Designing a nanobody against a Streptomycetaceae regulatory protein

How does a binder grip a surface that mixes oily side chains with charges and exposed backbone? Covering nonpolar groups is favorable, but polar groups stripped of water need new partners. The target, a regulatory protein from Streptomycetaceae (possibly one domain of it), poses this problem across several strands and loops.

Target sequence: MKTMPIDQSQAMLILASESRPHFKDRDGQQPAIDRATGAHLHLVDVMFAFNGRAEVITVKVPEPGLGKGLKVGLPVVFTGLVASAWENEINGKDRHGISLRADAVTAKAGA

Starting nanobody: QWQLVESGGGLVQAGGSLRLSCTASGFTYRILAMAWYRQTAGNEREWVAFIFSGGITVYAKSVKGRFTISRDNAKNTVYLQMNSLKPEDTAVYYCATFESDGYRPYIMHWGQGTPVTVSS

Predicted structure:
Amino acid sequence: MKTMPIDQSQAMLILASESRPHFKDRDGQQPAIDRATGAHLHLVDVMFAFNGRAEVITVKVPEPGLGKGLKVGLPVVFTGLVASAWENEINGKDRHGISLRADAVTAKAGA
Amino acid sequence: QWQLVESGGGLVQAGGSLRLSCTASGFTYRILAMAWYRQTAGNEREWVAFIFSGGITVYAKSVKGRFTISRDNAKNTVYLQMNSLKPEDTAVYYCATFESDGYRPYIMHWGQGTPVTVSS
């Protein structure tokens, strides 16, 4: 698996939903734990707009990295935003994709 | 079966107005955001406006102040009010939804598109 930093300096990132705790299971009994910090991972959905294109992406952030006062529609910035390529079999099919993780997420200055 | 049904496109003179609508139905999970995109011939689709579940809206620079996205939650319908139209606004306009079960990343869905032509 290869991990690459993401340059967000030319992108608009807008919080699309409240953060939520991430679990390994659908019943919410097995917290997803960040290997680097040992903390409970949360999911943070943002609109990522760059070069005339936009989509909603989901970024994993350990709980201590969640900034305060985050509201849907606020511009945000990530600390340590990285993409990791993965490959495996998901739902009976060979799959590959990109997962996203950051150390922190905070409101973008200017407010 | 989910559906996105767009309407309201057409031919309009520069300086005029159009109102697009997009009705979402049959989605299994919560629709967290709805958006309008547009595409001109030979180019990739570009975003125009987003509306999030809390009613917060975001606009591309090229349309801010002229276009307004809004939502009727009772009808699961999003609108794009387009004022002060310019020939550069000529495009096929696409509705999009971002559906989530709250557990996994968003699933993005597209409408069929509604053409808008702005004549000088």

Residues are numbered sequentially along each chain, with no antibody numbering scheme. All structures and binding effects here are computed, not measured. Each variant is compared with the parent, the best design so far, and its mutations are carried forward only where stated.

1. Problem: If G54N and I56R go into the binder, is the complex more or less stable? Solution: Much more stable, by prediction. In the binder's CDR2 loop, Gly54 has no steady contact and Ile56 rests on target Val72 and Gly73. Asn54 and Arg56 both hydrogen-bond to the backbone of target Val72, and between them cover Val72, Gly73 and Leu74. Satisfying exposed backbone probably helps, though neither mutation can be credited alone. This variant becomes the parent.

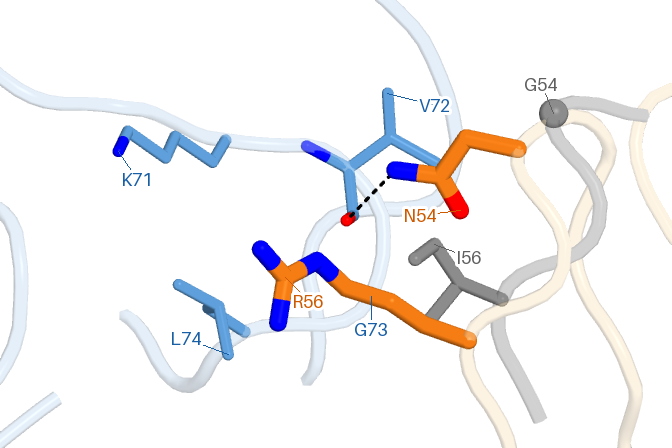
G54N and I56R near target Val72, Gly73 and Leu74, with old side chains gray, new ones orange and target residues blue. The close-ups each come from a single predicted structure, whose polar contacts are dashed; the description keeps to bonds found in a majority of the models.

2. Problem: Is the effect of F52L with R104Y on affinity positive, negative or null? Solution: Negative, as modelled. Binder Phe52, in CDR2, spans target Ile14, Ala16, Met47, Val72 and Gly73, whereas leucine reaches only Ala16 and Val72. In CDR3, Tyr104 loses the backbone hydrogen bond that Arg104 makes to target Arg20. Either loss could contribute.

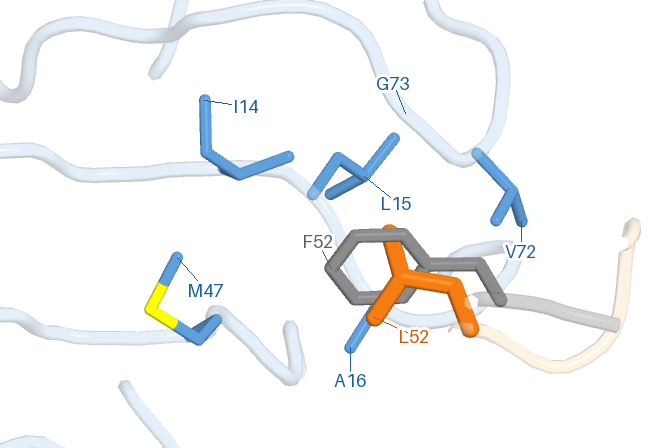
F52L beside target Ile14, Ala16, Met47 and Val72.

3. Problem: How would you rate F52V for binding? Solution: Very harmful, the prediction says. The variant has no reliable modelled placement, so its contacts cannot be read. Valine is presumably too short to cover the nonpolar patch under the phenylalanine ring.

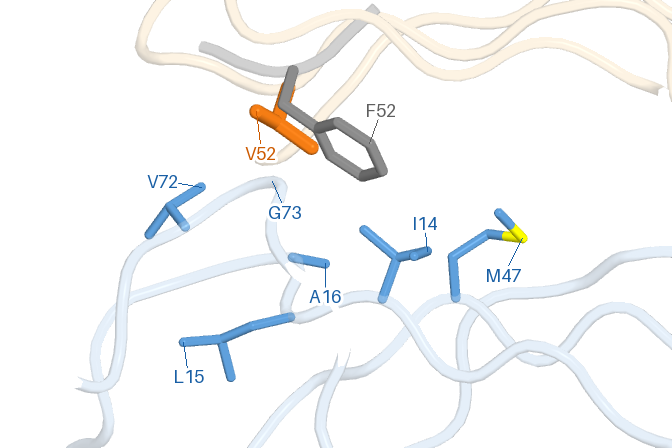
F52V beside target Ile14, Ala16, Met47 and Val72.

4. Problem: Would S53M with Y103N hurt the binder's grip? Solution: Yes, predicted binding weakens greatly. Binder Ser53 only grazes target Val72, and methionine finds no lasting partner. Binder Tyr103 lies against target Asp25 and Arg26, contacts that asparagine lacks. Framework Trp47 also slips off target Gly52 and Arg53. Lost packing is a plausible cause, but the mutations cannot be separated.

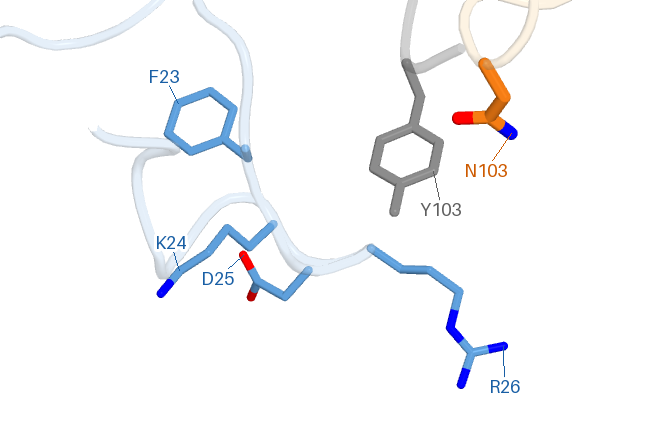
Y103N near target Phe23, Asp25 and Arg26.

5. Problem: Does the variant with F52T and F98I bind more tightly or more loosely than the parent? Solution: Far more loosely, by prediction. In the parent, Phe52 covers the nonpolar patch and CDR3's Phe98 touches target Val56. The variant cannot be placed with confidence, so blaming the loss of aromatic surface remains an inference.

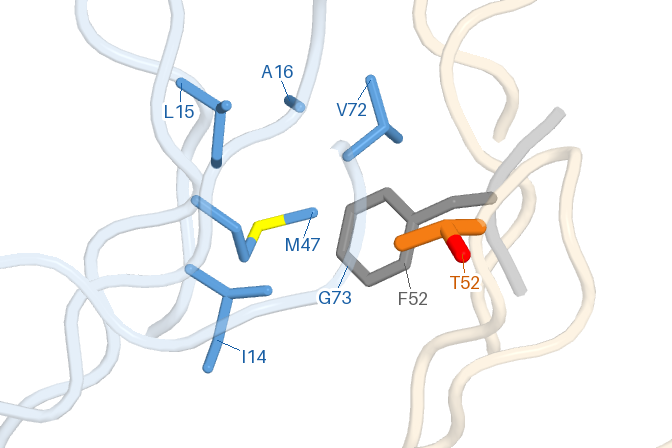
F52T beside target Ile14, Ala16, Met47 and Val72.

6. Problem: True or false: F50S with Y103E binds less tightly than the parent? Solution: True, and the predicted loss is large. Binder Phe50, in CDR2, sits against target Met47 and Ala54, while serine scarcely reaches Met47. Binder Glu103 gives up tyrosine's contacts with target Asp25 and Arg26. Both mutations replace a broad ring with a smaller polar group, probably leaving less surface buried.

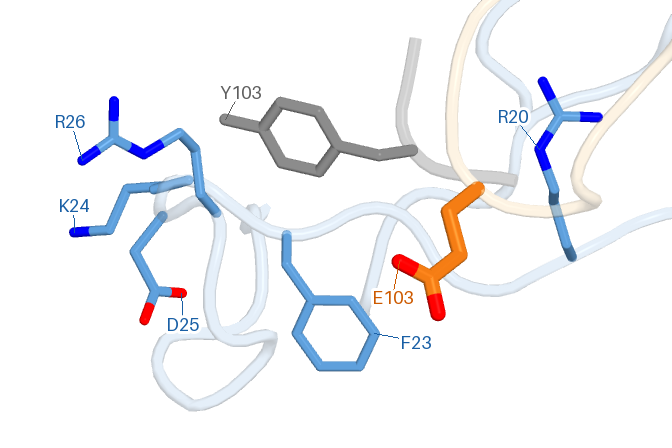
Y103E near target Arg20, Asp25 and Arg26.

7. Problem: With A33F and Y106A in the binder, is the complex more or less stable? Solution: About equally stable, as computed. In CDR1, Phe33 reaches target Ala16 and Val56, where alanine has no steady contact. In CDR3, Ala106 gives up tyrosine's packing on target Val56 and its hydrogen bond to that residue's backbone. The effects may cancel, or both may be small.

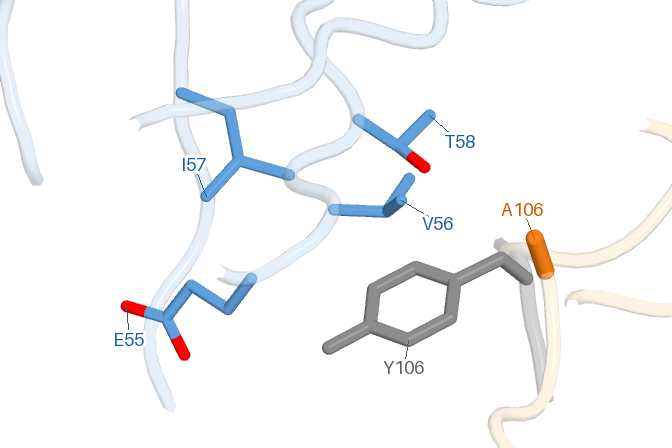
Y106A near target Glu55, Val56 and Thr58.

8. Problem: Is the effect of V58Y on affinity positive, negative or null? Solution: The predicted effect is negative. Binder Val58, in CDR2, touches target Ile14 and Met47. Tyrosine trades Met47 for target Met12 and hydrogen-bonds to the backbone of target Gly73. However, binder Trp47 loses target Met47, and binder Phe52 and Asn54 stop packing against target Val72. The larger ring seems to displace its neighbors.

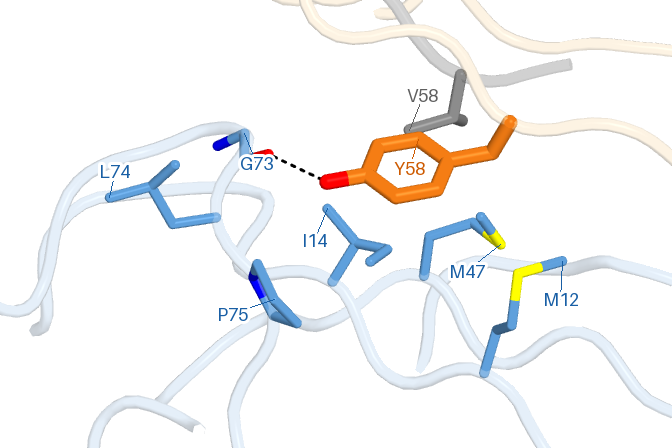
V58Y among target Met12, Ile14, Met47 and Gly73.

9. Problem: How would you rate M108R for binding? Solution: Beneficial, according to the prediction. Binder Met108, in CDR3, has no steady partner, whereas arginine forms a salt bridge with target Glu55. A long, positive side chain plausibly suits this polar spot, even though binder Arg104 loses its backbone hydrogen bond to target Arg20. This variant becomes the parent.

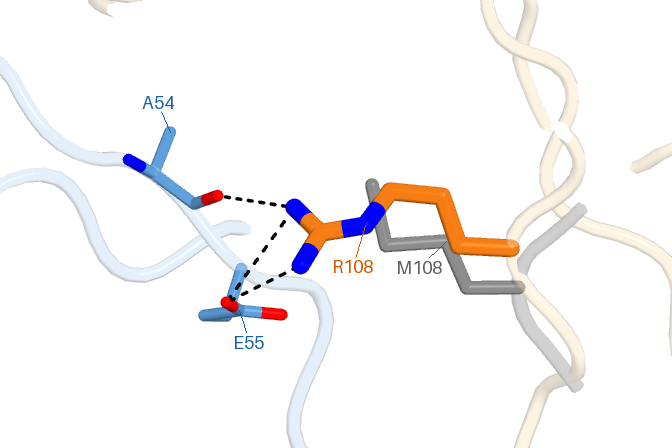
M108R near target Ala54 and Glu55.

10. Problem: Would F52M with R56A hurt the binder's grip? Solution: Yes, binding is expected to weaken sharply. Binder Met52 lacks the ring's contacts with target Met47 and Gly73. Binder Ala56 hardly reaches the target loop from Lys71 to Leu74 and loses arginine's hydrogen bond to it. Both losses may matter.

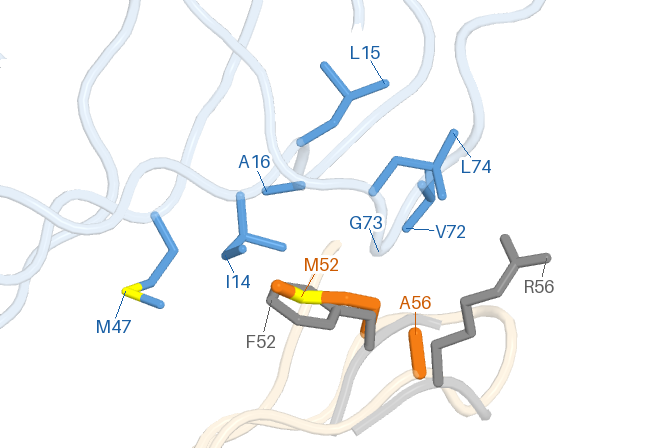
F52M and R56A near target Met47, Val72, Gly73 and Leu74.

11. Problem: Does the Y59F variant bind more tightly or more loosely than the parent? Solution: Neither; predicted binding is about the same. Neither ring at this CDR2 position makes lasting contact with the target, so the hydroxyl appears dispensable.

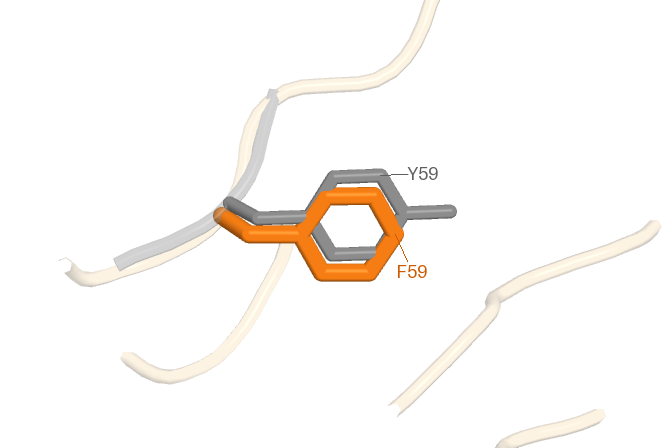
Y59F, with no target residue near enough to draw.

12. Problem: True or false: the F98W variant binds less tightly than the parent? Solution: False; modelled binding is roughly equal. Either ring rests on target Val56, suggesting room for extra bulk but little use for it. Contacts gained elsewhere, with target Asp25 and Arg20, bring no evident benefit.

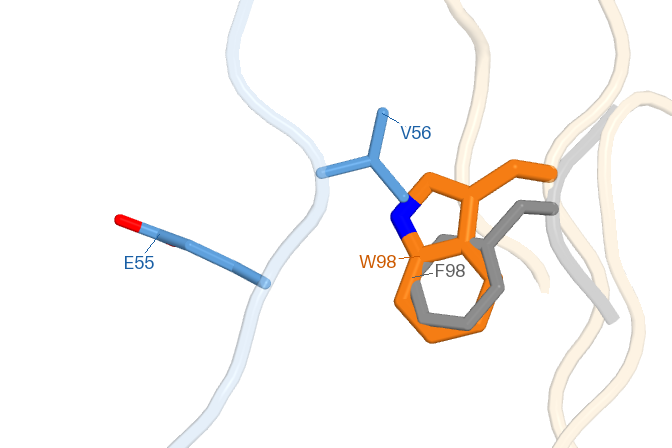
F98W beside target Glu55 and Val56.

13. Problem: If R56Y goes into the binder, is the complex more or less stable? Solution: Less stable, by prediction. Binder Arg56 lies along target Lys71, Gly73 and Leu74 and hydrogen-bonds to the backbone of Val72. Tyrosine keeps only the Gly73 contact. Arginine's reach and hydrogen bond apparently outweigh any repulsion from the nearby lysine.

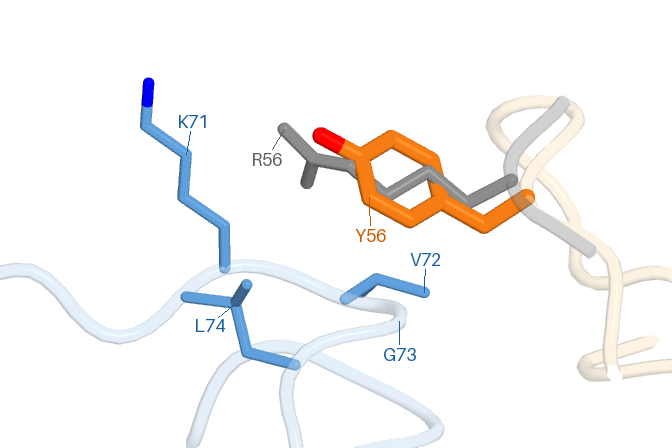
R56Y beside target Lys71, Val72, Gly73 and Leu74.

14. Problem: Is the effect of G102Q on affinity positive, negative or null? Solution: Essentially null, as computed. This CDR3 position hydrogen-bonds to target Arg20 through its backbone, which glutamine also supplies, so the side chain probably matters little.

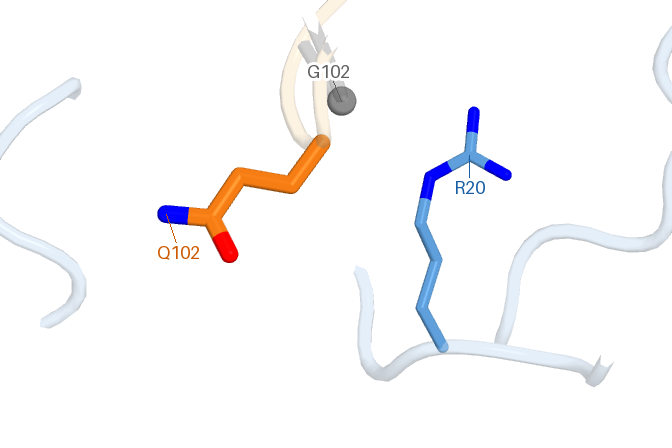
G102Q near target Arg20.

15. Problem: How would you rate Y106A on its own? Solution: Beneficial to predicted binding. Like tyrosine, binder Ala106 touches target Val56. Binder Phe98 gains contact with target Glu55, while binder Arg108 loses its salt bridge there. A smaller residue may let CDR3 settle differently, but the contacts do not clearly explain the gain. Variant 7 differs in carrying A33F and lacking M108R, so context seems to matter. Y106A joins the parent.

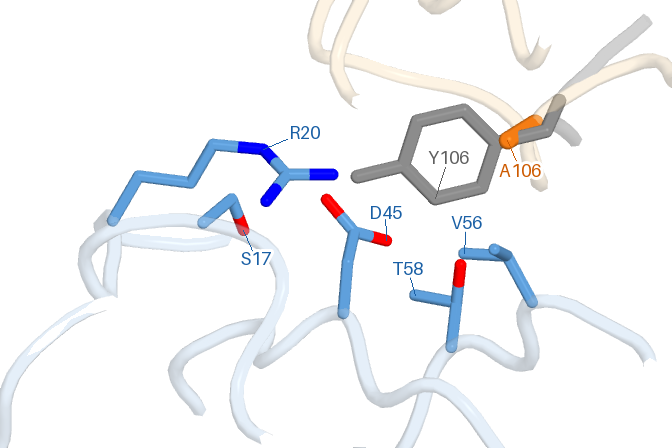
Y106A near target Asp45, Val56 and Thr58.

16. Problem: Would F52M alone hurt the binder's grip? Solution: Yes, predicted binding falls steeply. Methionine keeps the ring's partners except target Gly73, but binder Arg56 loses its hydrogen bond to target Val72 and its contact with Leu74. The return of binder Arg108's salt bridge does not compensate. A rigid ring may both fill the patch and steady the rest of CDR2.

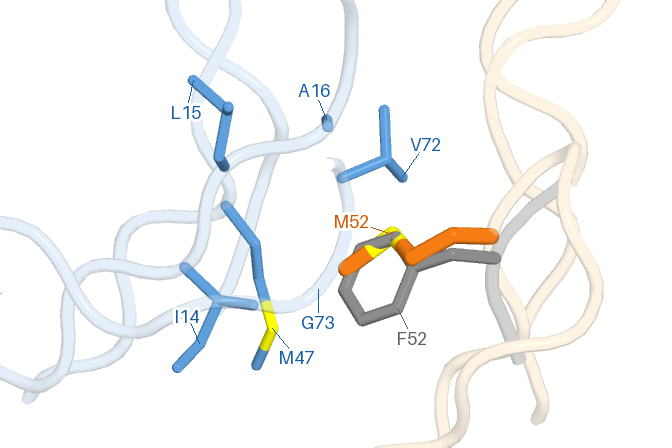
F52M beside target Ile14, Ala16, Met47, Val72 and Gly73.

The best design overall is variant 15, which carries G54N, I56R, Y106A and M108R and is predicted to bind far better than the starting nanobody.

Final sequence: QWQLVESGGGLVQAGGSLRLSCTASGFTYRILAMAWYRQTAGNEREWVAFIFSNGRTVYAKSVKGRFTISRDNAKNTVYLQMNSLKPEDTAVYYCATFESDGYRPAIRHWGQGTPVTVSS

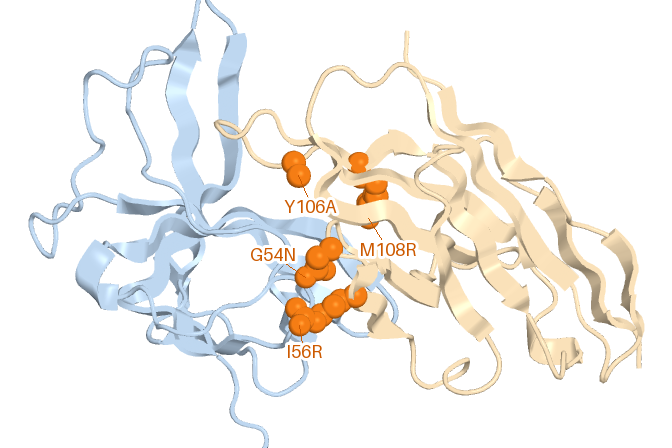
The final complex, with the target pale blue, the binder pale orange and side chains that differ from the start as orange spheres.

The predictions favor an aromatic center edged with polar contacts. Binder position 52 wants phenylalanine over target Ile14, Ala16, Met47 and Val72, alongside binder Phe50 and a compact Val58. The framework also takes part, though no variant tests it: Trp47 spreads across target Met47 and its neighbors, Tyr37 hydrogen-bonds to the backbone of target Ala54, and Glu44 pairs with target Arg53.

At the edges, the predictions favor side chains that can hydrogen-bond to the target's backbone: binder Asn54 and Arg56 at target Val72, and binder Arg108 at target Ala54, beside acidic Glu55. In this setting, binder position 106 prefers alanine to tyrosine, and 98 accepts phenylalanine or tryptophan. The changes to avoid are a nonaromatic residue at binder position 52, tyrosine at 56 or 58 and, less certainly because they appear only in paired mutations, removal of the rings at 50 and 103.